# Fitting a minibinder to a PIN domain protein

The target is a PIN domain-containing protein from Gemmatimonadota, possibly one domain of a longer chain.

Target sequence: MKLLLDINVLLDVLLRREPWDESAAHLLTRIERGEASGFVAGHTLTTIHYIVSRARDRQSAAAAISDLLRFLDVVPVEKVDFSQALVLPIDDFEDAVQGAAALKIGADYVVTRDEAGFRALSIPSVNPGEILSLL

Starting binder, 65 residues: MNKFEKELLKKYPEAESNSALIFRIMFWIYVYENPEKYGLKDPEGKKLSKERLKEYKKQLKELLQ

The two are predicted to dock like this:
Amino acid sequence: MKLLLDINVLLDVLLRREPWDESAAHLLTRIERGEASGFVAGHTLTTIHYIVSRARDRQSAAAAISDLLRFLDVVPVEKVDFSQALVLPIDDFEDAVQGAAALKIGADYVVTRDEAGFRALSIPSVNPGEILSLL
Amino acid sequence: MNKFEKELLKKYPEAESNSALIFRIMFWIYVYENPEKYGLKDPEGKKLSKERLKEYKKQLKELLQ
Repeated sequence: MKLLLDINVLLDVLLRREPWDESAAHLLTRIERGEASGFVAGHTLTTIHYIVSRARDRQSAAAAISDLLRFLDVVPVEKVDFSQALVLPIDDFEDAVQGAAALKIGADYVVTRDEAGFRALSIPSVNPGEILSLL
Repeated sequence: MNKFEKELLKKYPEAESNSALIFRIMFWIYVYENPEKYGLKDPEGKKLSKERLKEYKKQLKELLQ
């Protein structure tokens, strides 16, 4: 089972955003245990570093990236993937790039708290609590 | 400061200097100390939890010196 993880699910654990951080952490440990293959888009990692740097500090941002790389594989985002993102009916371009990454790897689900934001994909969306029931 | 961080400071008051690195480490220690809660209760999951706890506890010791 291949899962594309939305940036906000990852930020929930990295920034301890209650109550969503617990199910996000639980999902990451199930991925680490090998129950699913977790993926993050390459551009998403740079955005995470920026957000955590501003919310905490640069050392914490580097540690956060190191944590994510322990759990997740990275989807390489190429010119064709950005071109696809521009034509997806997803308003937010960063989400559109995540959607293109999900299509590229043939993800079974996009894991997100904003299922409506990814509704236009042929790939179903689920929140972390729901995906834990499917593992 | 969220509920998790408040509870953690009660257990480890020396983390009061509010290092985000210390809170990060303590969160993962909590996760791996509770393998049943985080889907790690099988033998392979418990082995993983023990390995991660060793790594994070070493990091914590280094940061608290």

The target's site is mostly helical, with nonpolar side chains (Val13, Ala25, Ala63, Phe71) among charged ones (Arg16, Glu22, Glu32, Arg33, Asp67, Arg70). All structures and effects on binding here are computed, not measured. Each step makes substitutions in the incumbent, the best binder so far, and is compared with it.

## Helix 2 and the loops

Step 1. What do p.Trp28Ala in helix 2 and p.Tyr38Asn in the following loop do?

Prediction: Together they greatly impair binding, and the complex cannot be modelled reliably. In the incumbent, Trp28 covers target Val13 and Phe71 and hydrogen-bonds to Asp67, while Tyr38 lies against target Ala25, His26 and Thr29. Losing either ring could be responsible.

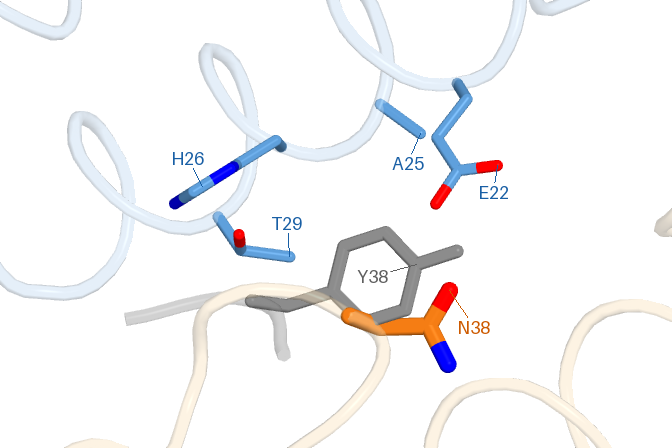
p.Tyr38Asn overlaid on the incumbent's pose near target Glu22, Ala25, His26 and Thr29, with the old side chain gray, the new one orange and target residues blue. Dashes in these pictures mark polar contacts in a single prediction; a bond that most other predictions lack is treated as absent in the text.

Step 2. How does the loop respond to p.Gly39Ala?

Prediction: The substitution is very harmful, leaving no dependable pose. Gly39 only grazes target His26, Arg30, Arg33 and Glu35. Perhaps the loop needs a backbone shape that glycine alone adopts easily, or lacks room for a methyl group.

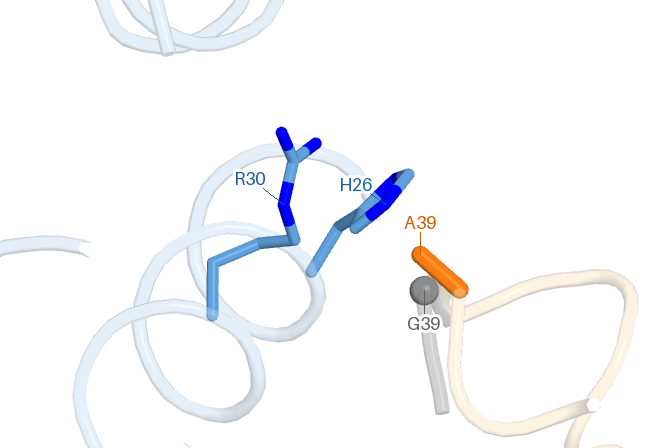
p.Gly39Ala beside target His26 and Arg30.

Step 3. What follows from the loop substitutions p.Asn2Leu and p.Leu40Lys?

Prediction: Binding is greatly impaired, and the binder's placement becomes uncertain. Asn2 hydrogen-bonds to the backbone of target Arg16 and touches Glu18; Leu40 rests against target Thr29 and Arg33. Leucine cannot make that side-chain hydrogen bond, and lysine may repel the target's Arg33, but these effects cannot be separated.

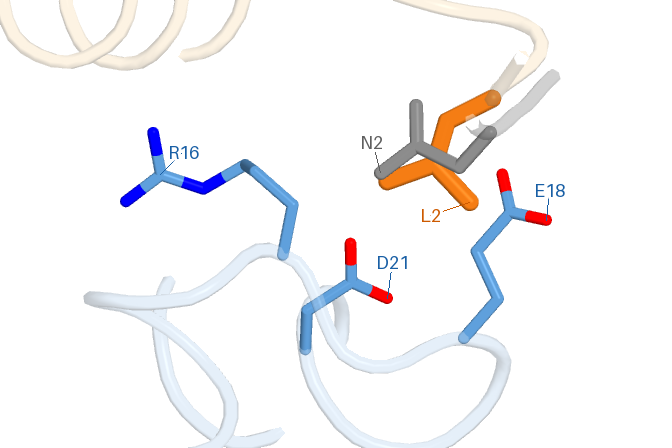
p.Asn2Leu overlaid on the incumbent's pose near target Arg16, Glu18 and Asp21.

Step 4. What about p.Arg24Tyr in helix 2 with p.Gly45Thr in helix 3?

Prediction: The pair is highly harmful, with no credible complex. Arg24 lies over target Ala63 and forms a salt bridge with Asp67, which neutral tyrosine cannot reproduce. Gly45 only brushes target Arg33, though a branched replacement could also contribute.

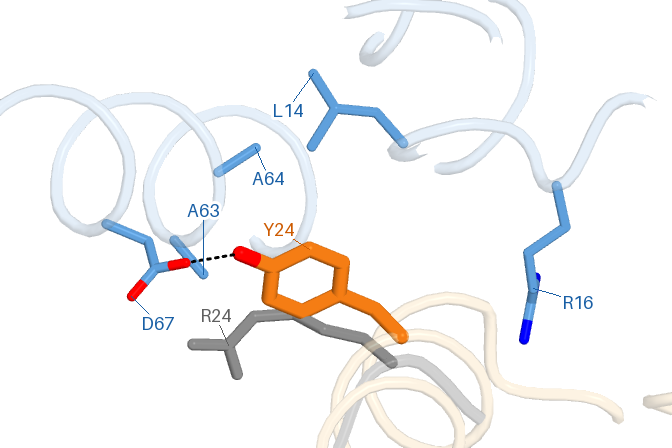
p.Arg24Tyr near target Arg16, Ala63, Ala64 and Asp67.

## Charged and aromatic contacts across the site

Step 5. What happens with p.Lys37Val in the loop and p.Arg52Val in helix 3?

Prediction: They impair binding severely, and no trustworthy pose emerges. Lys37 pairs with target Glu22; Arg52 pairs with target Glu32 and leans against the similarly charged Arg70. Valine can form neither salt bridge, a plausible cause.

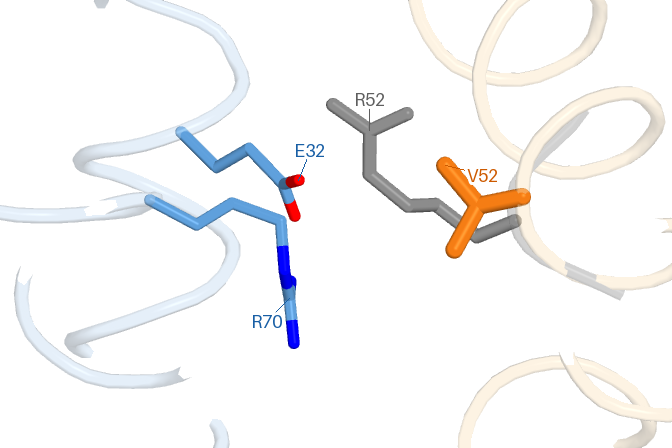
p.Arg52Val overlaid on the incumbent's pose near target Glu32 and Arg70.

Step 6. What do p.Leu21Asp in helix 2 and p.Tyr38Phe in the loop bring?

Prediction: They greatly improve binding, and the variant becomes the incumbent. Binder residue 21 trades contact with target Gln59 for a backbone hydrogen bond to Ser60. Phe38 keeps tyrosine's contacts with target Ala25 and His26 and its backbone bond to Thr29, but its ring now meets Glu22 instead of Thr29.

Binder Tyr30 gains contact and a hydrogen bond with target Glu22, and binder Glu5 pairs with target Arg56. The binder's Lys3 loses its backbone bond to target Glu18, and its Glu44 eases away from target Arg33. Removing the hydroxyl may let the ring seat better, but neither substitution is isolated.

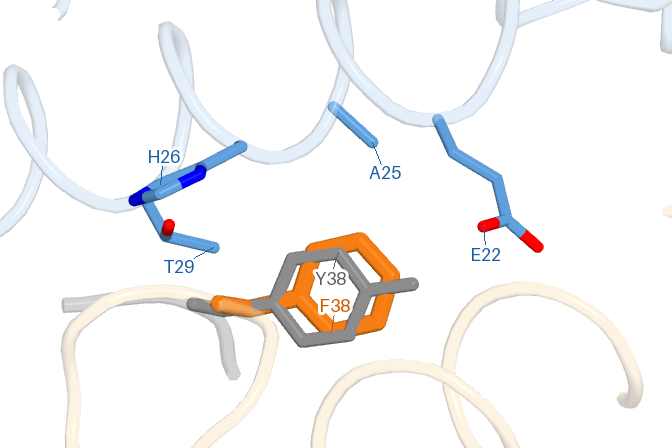
p.Tyr38Phe beside target Glu22, Ala25, His26 and Thr29.

Step 7. How do p.Asn2Val, near the amino terminus, and p.Arg52Gln fare?

Prediction: They are very harmful, and the model finds no convincing pose. Asn2 now only skims target Arg16, whereas Arg52 still pairs with target Glu32. Glutamine is polar but uncharged, making that lost pairing the likelier explanation.

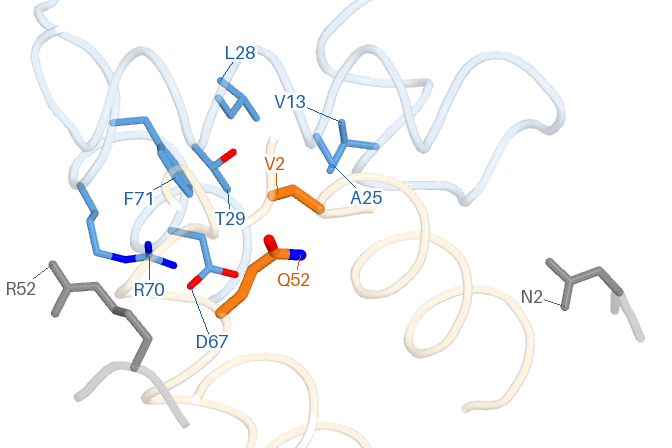
p.Arg52Gln and p.Asn2Val overlaid on the incumbent's pose, with target residues including Thr29, Asp67, Arg70 and Phe71.

Step 8. And p.Asp42Glu in the loop with p.Arg52Ala?

Prediction: Binding is again greatly impaired, with no reliable pose. Glutamate retains the charge with which Asp42 engages target Arg33, while alanine cannot pair with target Glu32. Every replacement of Arg52 fares badly, suggesting that it matters, although each comes with a second substitution.

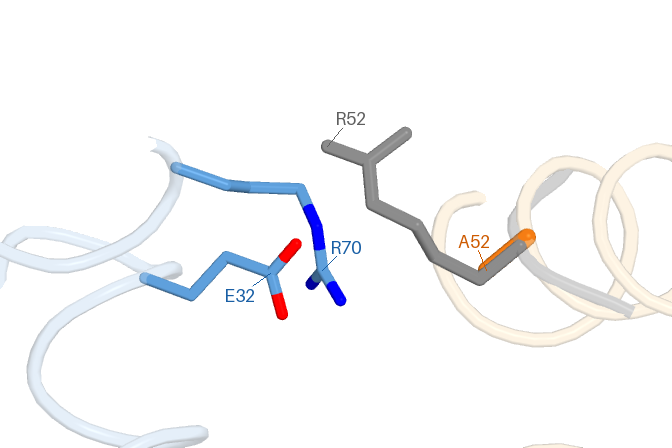
p.Arg52Ala overlaid on the incumbent's pose near target Glu32 and Arg70.

## Helix 2 and the loop beside target His26

Step 9. What does p.Ile22Phe do in helix 2?

Prediction: It improves binding and is carried forward. Neither side chain touches the target consistently, and binder Asp21 loses its backbone bond to target Ser60. The contacts do not explain the gain; better packing within the binder is one possibility.

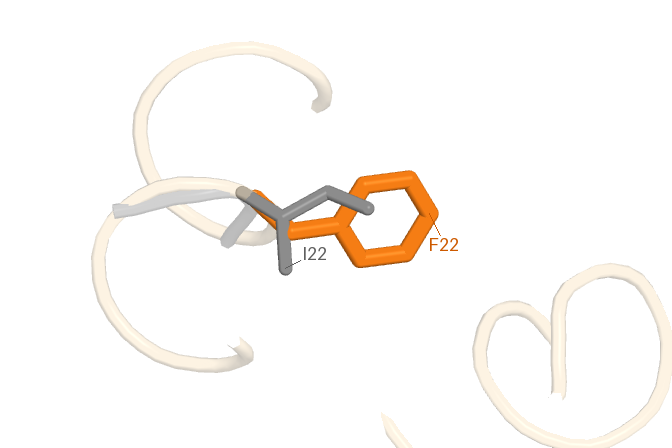
p.Ile22Phe, with no target residue close enough to be drawn.

Step 10. What is the effect of p.Lys37His with p.Phe38Thr?

Prediction: This loop pair is strongly harmful. His37 exchanges lysine's salt bridge to target Glu22 for a backbone bond to His26. Thr38 touches only target His26, giving up Glu22, Ala25 and the backbone bond to Thr29. Binder Gly39 also loses a backbone bond to target Arg33. The loop's grip probably loosens, despite a new contact between binder Trp28 and target Leu28.

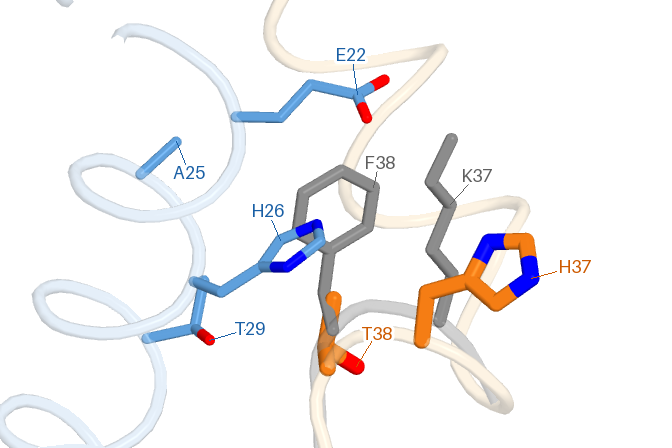
p.Phe38Thr and p.Lys37His near target Glu22, Ala25, His26 and Thr29.

Step 11. What does p.Arg24Lys do alone?

Prediction: It greatly impairs binding. Lysine keeps the salt bridge to target Asp67 and contact with Ala63, but loses Ala64. Binder Tyr56 loses its hydrogen bond to target Asp67 and its packing against Arg70, and binder Leu48 leaves target Arg33. Charge alone seems insufficient: arginine's broad, flat guanidinium group may organize the neighbouring contacts.

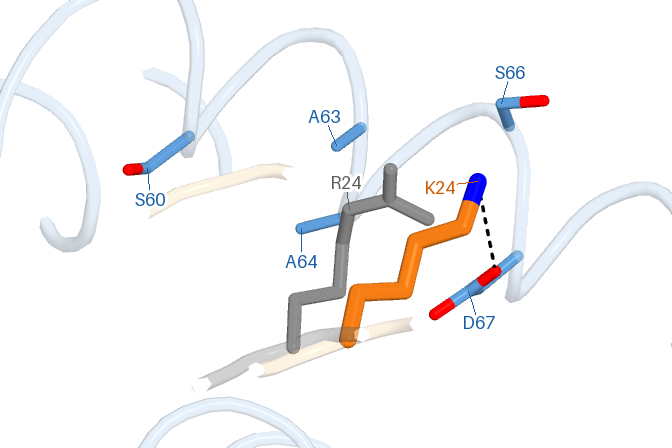
p.Arg24Lys near target Ala63, Ala64 and Asp67.

Step 12. What comes of p.Phe4Ile in helix 1 with p.Phe38Asn?

Prediction: The combination is harmful. Ile4 gives up phenylalanine's contact with target Arg16, and Asn38 retains only the backbone bond to target Thr29. Binder Tyr30 and Lys37 both release target Glu22. New polar contacts with target Arg16 and His26 apparently fail to compensate, and either substitution may be responsible.

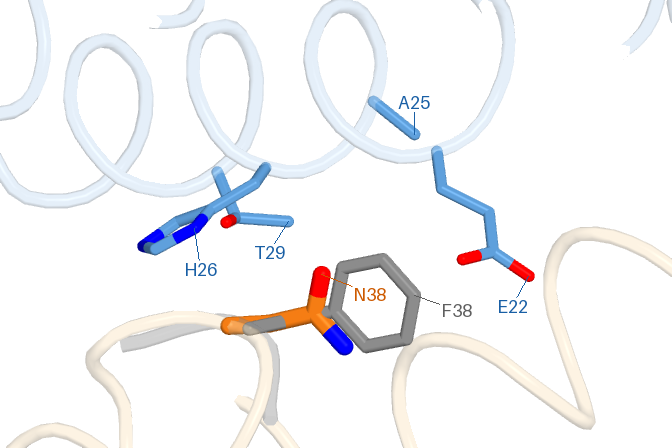
p.Phe38Asn beside target Glu22, Ala25, His26 and Thr29.

Step 13. How does p.Phe38Val fare by itself?

Prediction: Binding is greatly impaired. Valine touches target His26 and Thr29 and keeps the backbone bond, but misses Glu22 and Ala25. The target's Glu22 also loses its packing with binder Tyr30 and its salt bridge with binder Lys37. This isolated change suggests that being nonpolar is not enough without the ring's reach.

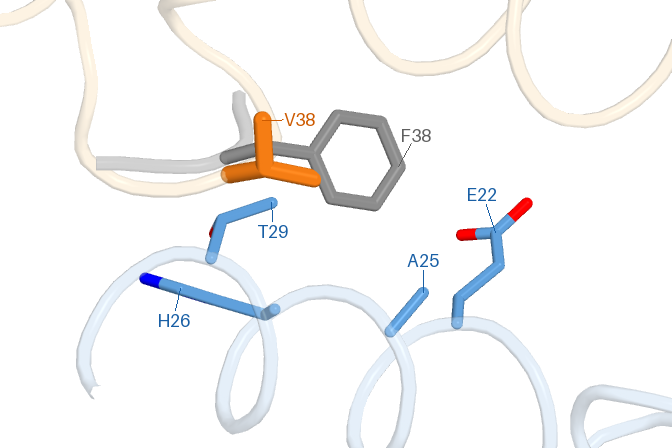
p.Phe38Val beside target Glu22, Ala25, His26 and Thr29.

Step 14. What about p.Phe38Tyr with p.Tyr56Asn in helix 3?

Prediction: Together they impair binding. Asn56 forfeits tyrosine's hydrogen bonds to target Asp67 and Arg70. Tyr38 still meets target Ala25 and His26, but both it and binder Tyr30 lose Glu22, reversing gains from step 6. This hints that the hydroxyl disturbs that patch, though the loss of binder Tyr56 could also explain the outcome.

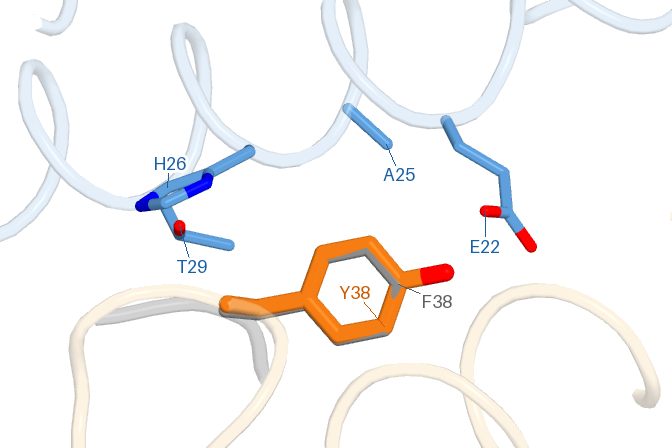
p.Phe38Tyr beside target Glu22, Ala25, His26 and Thr29.

## The rim and the surroundings of target Arg33

Step 15. What do p.Asn2Lys and, in helix 2, p.Ala20Gly do?

Prediction: They are helpful, and both join the incumbent. Asn2 grazes target Glu18, whereas Lys2 brushes target Leu15 and Arg16. Ala20 presses against target Arg56, while Gly20 only skirts target Arg56, Asp57 and Ser60. Binder Leu48 loses contact with target Arg33. These contacts explain little, and neither substitution can take sole credit.

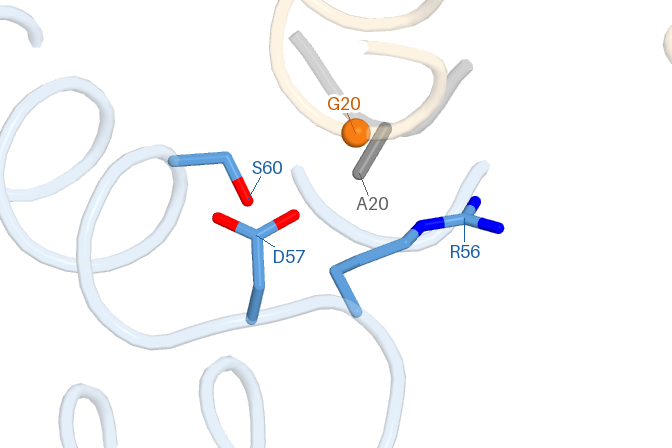
p.Ala20Gly near target Arg56, Asp57 and Ser60.

Step 16. What follows from p.Phe38Arg with p.Glu44Trp in helix 3?

Prediction: The pair is very harmful. Arg38 forms a salt bridge with target Glu22 and hydrogen-bonds to its backbone, but binder Lys37 loses that partner, and the ring's contacts with target Ala25 and His26 disappear. Trp44 lies against target Arg33, which glutamate hardly reaches. Trading aromatic packing for a competing charge may be costly, although tryptophan could share the blame.

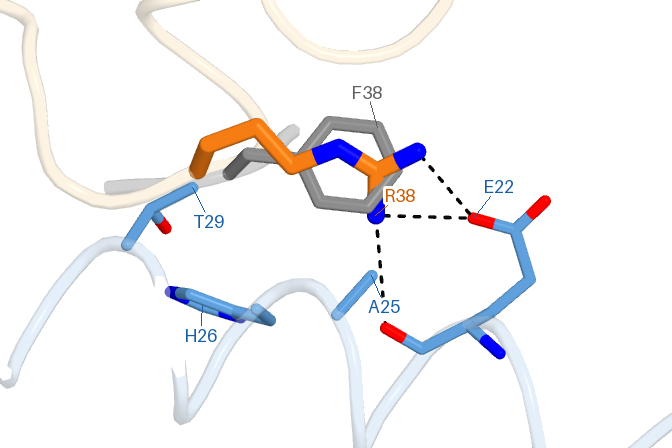
p.Phe38Arg beside target Glu22, Ala25, His26 and Thr29.

Step 17. What does p.Asp42Trp do in the loop?

Prediction: It impairs binding. Aspartate's salt bridge with target Arg33 is lost, and tryptophan finds no lasting partner. Binder Tyr32 gains contact with target Thr29, apparently too little to replace the charge pairing.

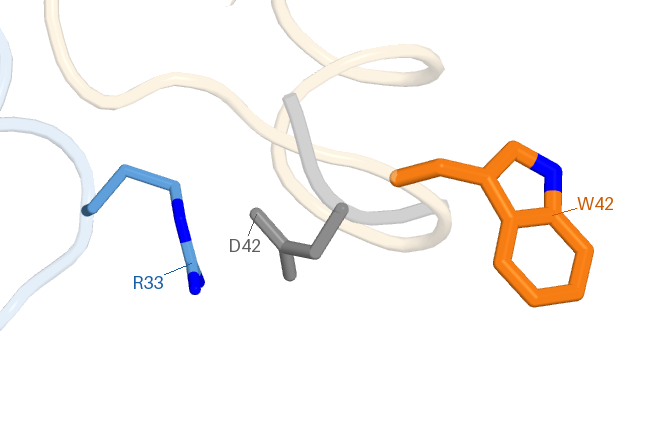
p.Asp42Trp near target Arg33.

Step 18. How does p.Glu44Leu fare?

Prediction: It is harmless but brings no gain, so the incumbent stays. Glutamate only grazes target Arg33, and leucine makes no consistent contact, suggesting that this position contributes little.

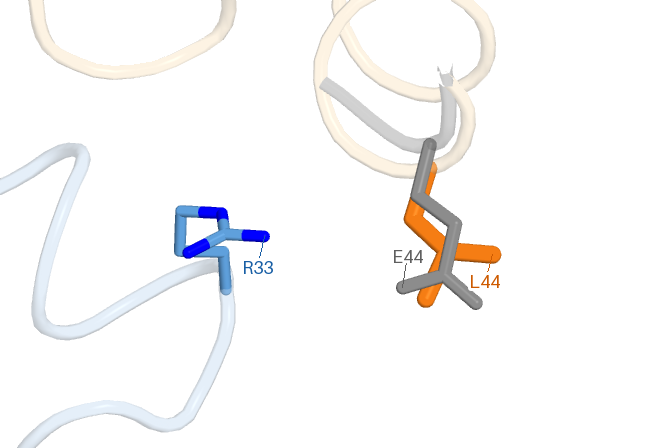
p.Glu44Leu near target Arg33.

## What this target wants from a binder

The best design comes from step 15 and is predicted to bind far better than the start, with a confidently modelled interface. It carries p.Asn2Lys, p.Ala20Gly, p.Leu21Asp, p.Ile22Phe and p.Tyr38Phe.

Final binder: MKKFEKELLKKYPEAESNSGDFFRIMFWIYVYENPEKFGLKDPEGKKLSKERLKEYKKQLKELLQ

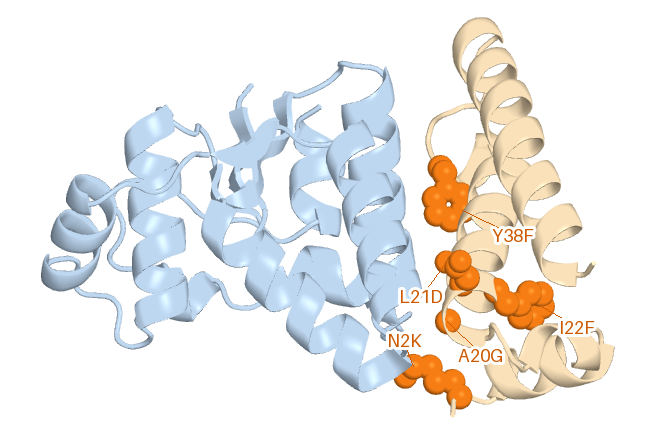
The final complex, with the target pale blue, the binder pale orange and side chains that differ from the start as orange spheres.

Single substitutions give the clearest guidance. The predictions favor binder Arg24 against target Ala63, Ala64 and Asp67, binder Phe38 across target Glu22, Ala25 and His26, and binder Asp42 opposite target Arg33. They also favor glycine at binder position 39 and phenylalanine at 22, for reasons the contacts leave open. Binder position 44 tolerates leucine.

Paired substitutions suggest, less firmly, keeping the binder's Trp28 over target Val13 and Phe71, and its Leu40 against target Thr29 and Arg33. The same holds for binder Lys37 and Arg52 opposite target Glu22 and Glu32, respectively, and for binder Tyr56 bonding to target Asp67 and Arg70. Binder Phe27, Tyr30 and Tyr32 add aromatic and polar contacts in the model but are never varied.

The predictions argue against shrinking the interface rings, removing these salt-bridge partners, adding a side chain at binder position 39, or treating lysine as a stand-in for binder Arg24.